# Swapping side chains on a minibinder for ApaG

The target is the protein ApaG from Alphaproteobacteria.

Target sequence: MNNKSYVKNNIVYPYTEVTQNIRVSVNTNYLSDQSEPDKNLWLWSYHILIENLNKSSVKLIDRHWKITDCTGYIQEVKGEGVVGKQPKIDPNNYFEYSSGTPLRVSSGFMTGSYGMKWRNNEYFKINIPTFSLDVPSSNKIIN

Starting minibinder: NEELKRALKMRIYELFSEHFFTENAIAQAPTEKDKAKLRAIKKEISEVIKHYREVLAEDGEELTFP

Every structure and binding outcome here is a prediction from a modeled interface, and none has been measured.

## F20R+R53D

What happens when the binder's Phe20, in helix 1, becomes arginine and its Arg53, in helix 2, becomes aspartate? The mutant ranks far worse than the starting design, which remains the baseline.

Phe20 originally rests against the target's Ile11, Asn27 and His47, and Arg53 against its Leu43. The mutant cannot be placed reliably, so its contacts are unknown. Trading a well-seated ring for a charge is plausibly costly, but the charge reversal at position 53 could also contribute.

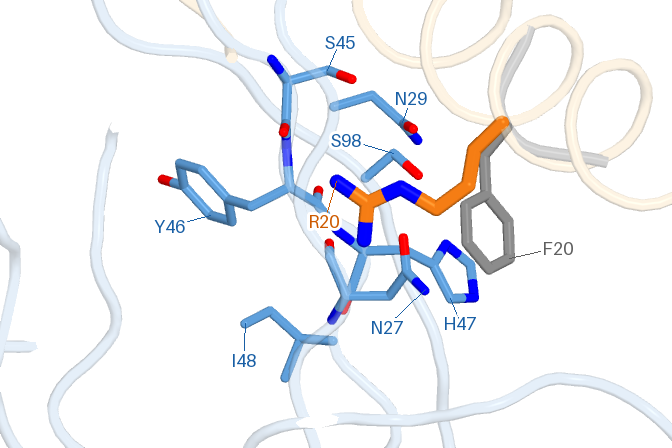
F20R laid onto the baseline pose, with the old side chain gray, the new one orange, and target residues including Asn27 and His47 blue. These views use one predicted model apiece and draw its polar contacts as dashes; the discussion ignores those that don't recur across predictions.

## N24Q

Does lengthening the binder's Asn24 to glutamine matter? Predicted binding is stronger, and the mutant becomes the baseline.

Both versions of this helix 1 residue touch Ile11 on a target strand. Glutamine keeps the amide and adds a methylene, which may fit more snugly against that nonpolar side chain.

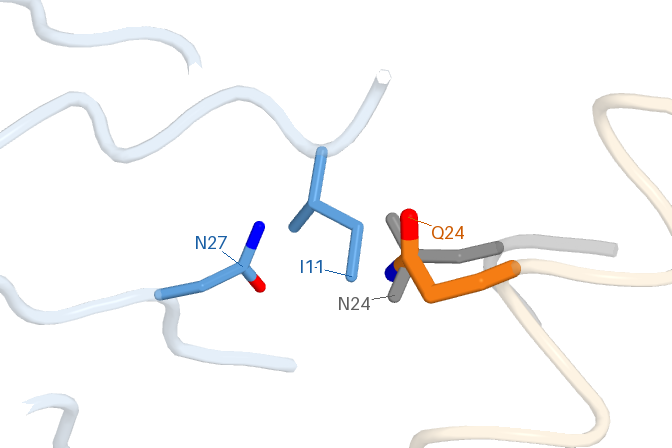
N24Q beside the target's Ile11 and Asn27.

## P66Y

How does tyrosine fare in place of Pro66, at the tip of the binder's tail? It ranks better and is carried forward.

Proline touches the target's Trp65 and Ile67, while its backbone hydrogen bonds to Arg63. Tyrosine gives up Trp65, keeps the others, and reaches the target's Val77, Thr101 and Pro102. It also hydrogen bonds to Gln75 and pairs backbone to backbone with Gly100. A large ring with a polar tip seems well suited to these strands, which mix greasy and polar groups.

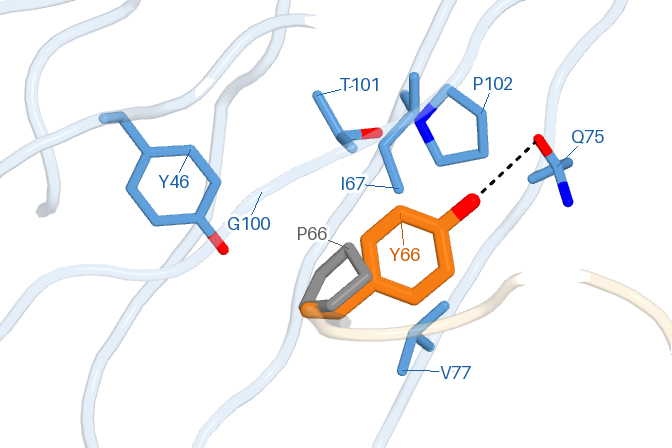
P66Y among the target's Ile67, Gln75, Val77, Thr101 and Pro102.

## M10Q+T64S

What comes of changing the binder's Met10 to glutamine and Thr64 to serine? Together they strengthen predicted binding, and both join the baseline.

In helix 1, Met10 lies against the target's Val83 and Gly84, whereas glutamine's amide hydrogen bonds to the Val83 backbone. In the tail, Thr64 has no lasting partner, but serine bonds to the target's Gln75 through both backbone and side chain. Nearby, binder Glu62 settles against the target's Leu41 and Pro102, and binder Phe65 moves from Gly100 to Val77. The new hydrogen bonds may explain the gain, though neither swap can be credited alone.

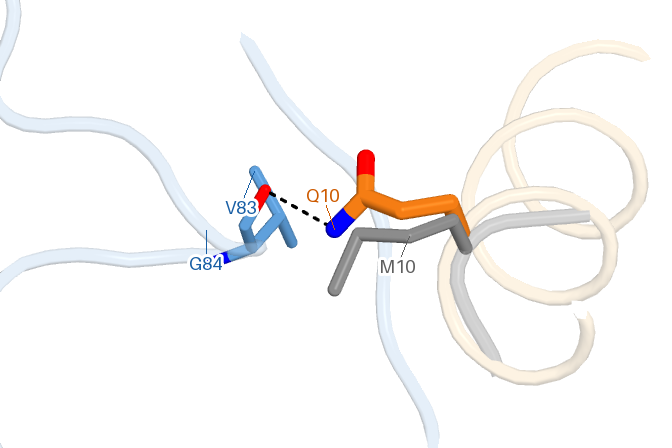
M10Q next to the target's Val83 and Gly84.

## E58A+F65L

Suppose the binder's Glu58 becomes alanine and Phe65 becomes leucine: what follows? Predicted binding is weaker, so neither swap is kept.

Position 58, in helix 2, does not engage the target in either form. In the tail, Phe65 leans on the target's Val77, while leucine only grazes Ser99 and Gly100. Binder Glu62 also lets go of the target's Leu41 and Pro102, suggesting a less secure tail.

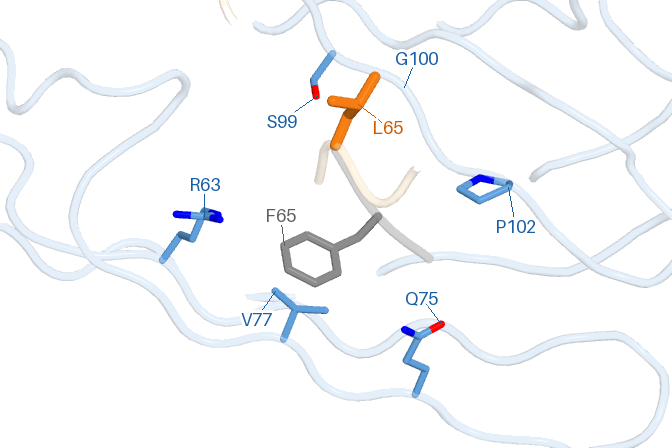
F65L near the target's Val77, Ser99 and Gly100.

## K33A

What does trimming Lys33, in the binder's helix 2, to alanine do? The mutant ranks worse, and lysine stays.

Neither residue makes a persistent contact with ApaG. Elsewhere, binder Gln10 loses its bond to the target's Val83 and the tail exchanges some partners, but the contacts do not explain how position 33 would cause this.

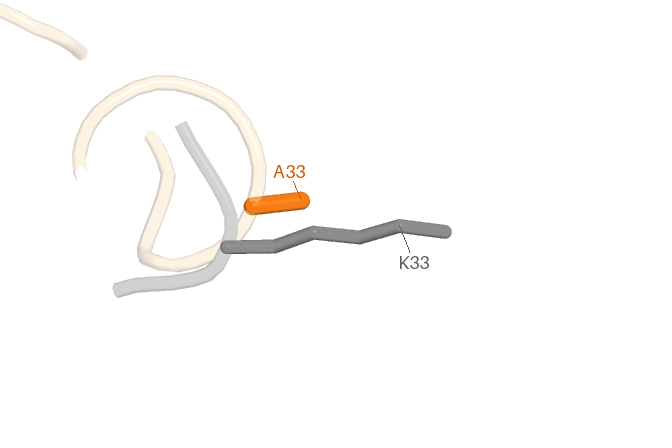
K33A, with no target residue close enough to draw.

## F65L

How does leucine at binder position 65 do by itself? Predicted binding is far weaker, and the baseline stands.

Where Phe65 had a defined seat against the target's Val77, this mutant yields no trustworthy pose. Leucine is hydrophobic too, so the ring's size or flat shape may be what matters. The penalty is milder when E58A accompanies it, for reasons the contacts do not reveal.

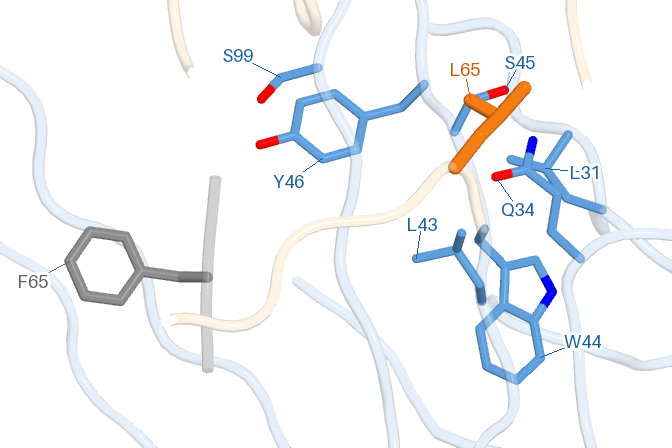
F65L laid onto the baseline pose, with target residues including Leu31, Leu43 and Ser99.

## F65Y

What if the binder's Phe65 gains a hydroxyl and becomes tyrosine? This ranks far worse and is dropped.

Tyrosine leaves the target's Val77 and makes a backbone hydrogen bond to its Ser99. Binder Tyr66 gains contacts, but Glu62 parts from the target's Leu41 and Pro102, and binder Arg53 loses its bond to target Gln34. An aromatic ring is apparently not enough; the hydroxyl may be hard to accommodate without rearranging the tail.

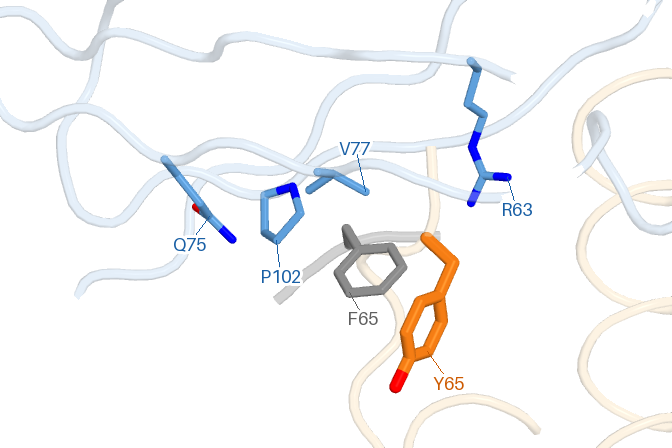
F65Y with the target's Arg63, Gln75, Val77 and Pro102.

## Q10L

What is the effect of leucine in place of the binder's Gln10? It weakens predicted binding, so glutamine remains.

Leucine's side chain cannot hydrogen bond to the target's Val83 backbone, and it merely brushes Val83 and Gly84. The missing bond may contribute, although binder Arg53 and Glu62 lose contacts as well, so the cost need not be local.

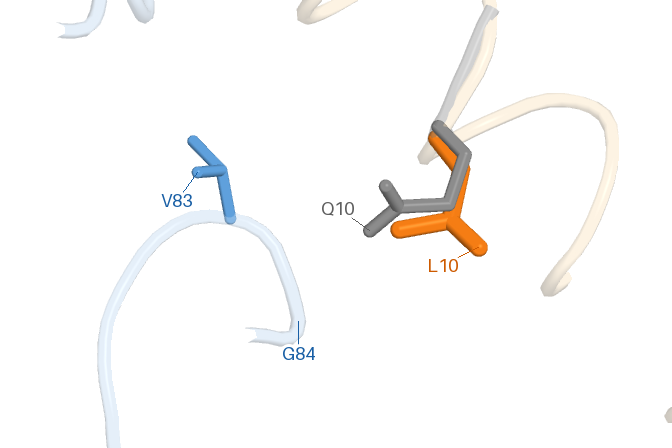
Q10L beside the target's Val83 and Gly84.

## F16L

How does the design respond when Phe16, in helix 1, becomes leucine? It ranks worse, and the swap is set aside.

The phenyl ring spans the target's Leu31, Ser45, Ser98, Ser99 and Gly100. Leucine reaches only Ser98 and Ser99, and new hydrogen bonds from binder Ser17 to target Ser98 do not make up the difference. Small residues like serine and glycine probably leave a shallow surface that takes a broad or long side chain to cover.

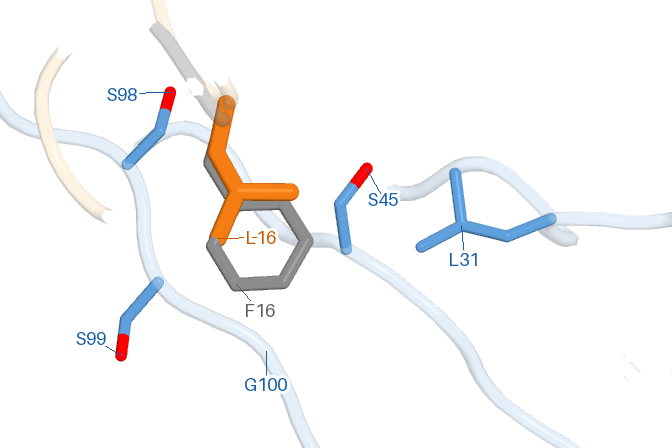
F16L over the target's Leu31, Ser45, Ser98, Ser99 and Gly100.

## F16M+F20I

What about methionine for the binder's Phe16 together with isoleucine for Phe20? Predicted binding is much weaker, and both phenylalanines stay.

In the baseline, Phe16 covers the patch around the target's Ser99 while Phe20 meets its Ile11, Asn27 and His47. Without these rings, no dependable binding arrangement emerges. Helix 1 may have lost too much packing surface, but the swaps' separate costs are unknown.

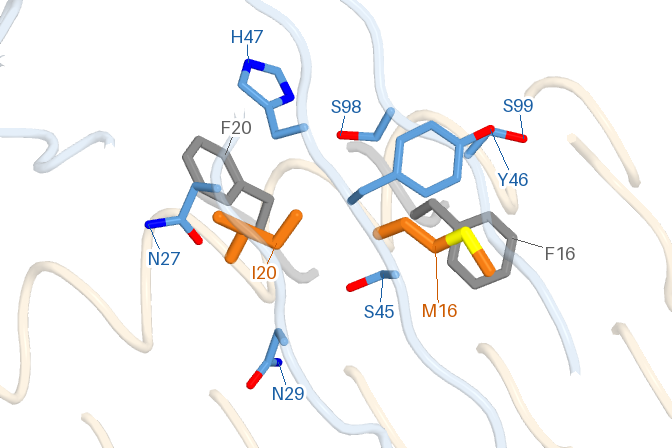
F16M+F20I near target residues including Asn27, Ser45, His47 and Ser99.

## F65V

Where does valine at binder position 65 land? Far worse in the ranking than phenylalanine, which is retained.

Valine keeps the target's Val77 and adds its Trp65, Ile67, Thr101 and Met110. Meanwhile, the binder's Ser46 and Arg53 lose hydrogen bonds to the target's Asp33 and Gln34. Seating this small, branched residue may disturb the interface elsewhere, a reminder that more partners for one side chain need not make a better design.

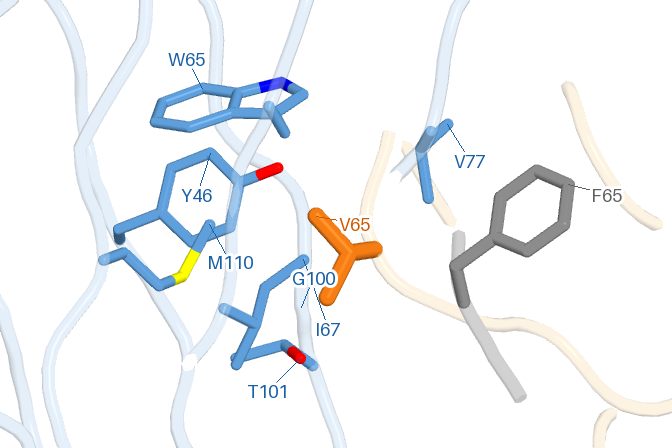
F65V among the target's Trp65, Ile67, Val77, Thr101 and Met110.

## A29S

Does anything change when Ala29, in the loop between the binder's helices, becomes serine? The mutant ranks better and takes over as the baseline.

Neither residue holds onto the target, but the pose shifts. Binder Phe20 now reaches the target's Tyr13, and binder Lys42 and Ile45 engage its Gln34. Some contacts go, including that of binder Phe16 with target Ser98. Serine may alter the loop's preferred shape and thus how the helices sit, though no direct contact accounts for the gain.

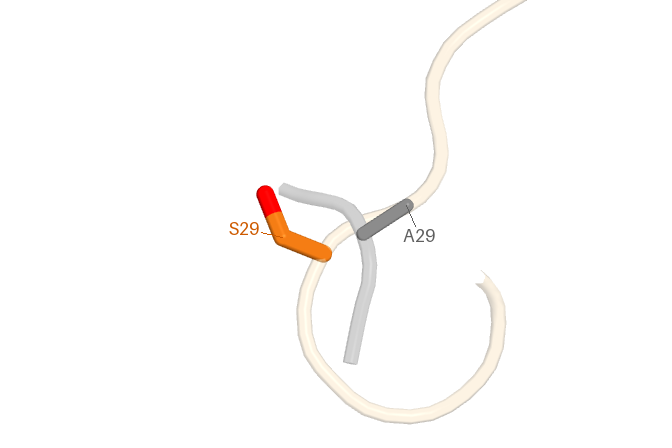
A29S, with no target residue near enough to show.

## Q10L with Ser29 in place

How does leucine at binder position 10 fare on this baseline? Predicted binding is about the same, and glutamine is kept.

Again the hydrogen bond to the target's Val83 backbone gives way to a glancing touch. Since the same swap was costly earlier, the value of that bond seems to depend on the rest of the interface.

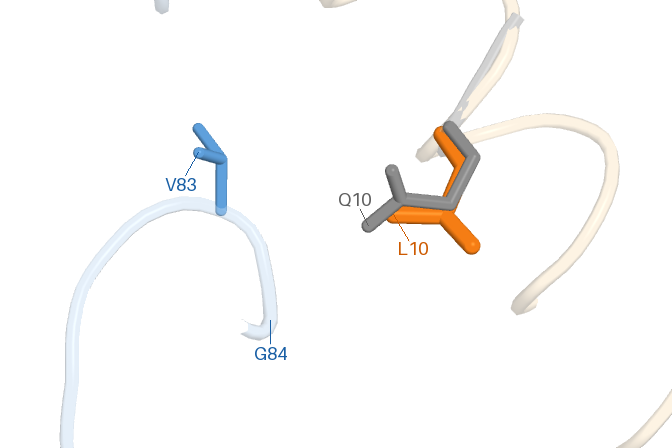
Q10L alongside the target's Val83 and Gly84.

## Y13W+F16M

What results from changing the binder's Tyr13 to tryptophan and Phe16 to methionine? The ranking is essentially unchanged, so the baseline stays.

Like tyrosine, tryptophan in helix 1 lies against the target's Val83 and Ser99, and it adds a hydrogen bond to Ser99. Methionine retains the target's Ser45, Ser99 and Gly100 but misses Leu31, and binder Gln10 loses its bond to Val83. Long, flexible methionine may be a fair substitute for the ring, or tryptophan may be offsetting its cost.

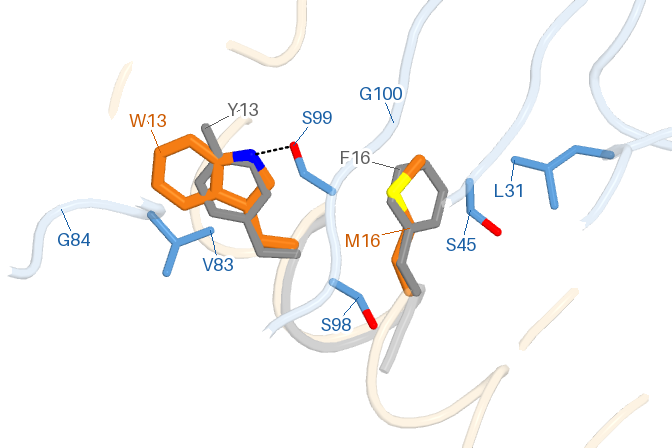
Y13W+F16M with target residues including Leu31, Ser45, Val83 and Ser99.

## F16Q

And if the binder's Phe16 becomes glutamine? Predicted binding is far weaker, and the swap is discarded.

Glutamine touches only the target's Ser98, abandoning Leu31, Ser45, Ser99 and Gly100. The binder's Tyr13 also loses target Ser99, and its Phe20 loses the target's Tyr13. Glutamine is about as long as methionine, which suggests that this site needs nonpolar character as well as reach.

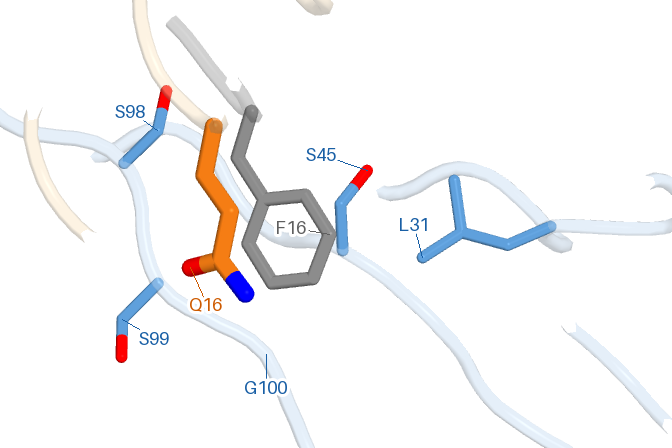
F16Q near the target's Leu31, Ser45, Ser98, Ser99 and Gly100.

## What ApaG wants from a binder

The best design carries M10Q+N24Q+A29S+T64S+P66Y. It ranks far better than the start, and its interface is predicted with confidence.

Final sequence: NEELKRALKQRIYELFSEHFFTEQAIAQSPTEKDKAKLRAIKKEISEVIKHYREVLAEDGEELSFY

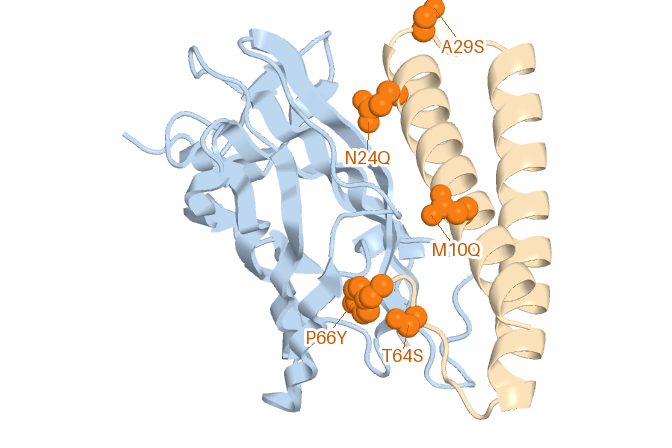
The whole final complex, with the target pale blue, the binder pale orange, and side chains that differ from the start as orange spheres.

The predictions favor large, mostly aromatic side chains along helix 1. Binder Phe16 covers the target's Leu31, Ser45, Ser99 and Gly100, binder Tyr13 meets Val83 and Ser99, and binder Phe20 and Phe21 lie against Ile11 and His47. At the edges of this face, glutamine is preferred to asparagine at position 24, while the advantage of Gln10 over leucine depends on context.

In the tail, they favor Phe65 against the target's Gly100 to Pro102, and Tyr66 against its Ile67 and Val77 with a hydrogen bond to Thr101. The final model also has salt bridges from binder Lys42, Arg53 and Glu62 to target Asp33, Glu36 and Arg104, respectively, though none is tested alone. Away from the interface, the binder's Ser29 and Lys33 each rank better than alanine.

The swaps to avoid, by these predictions, are leucine, valine or tyrosine at binder position 65 and leucine or glutamine at position 16. Replacing Phe20 also looks risky, although it is only ever changed alongside another residue.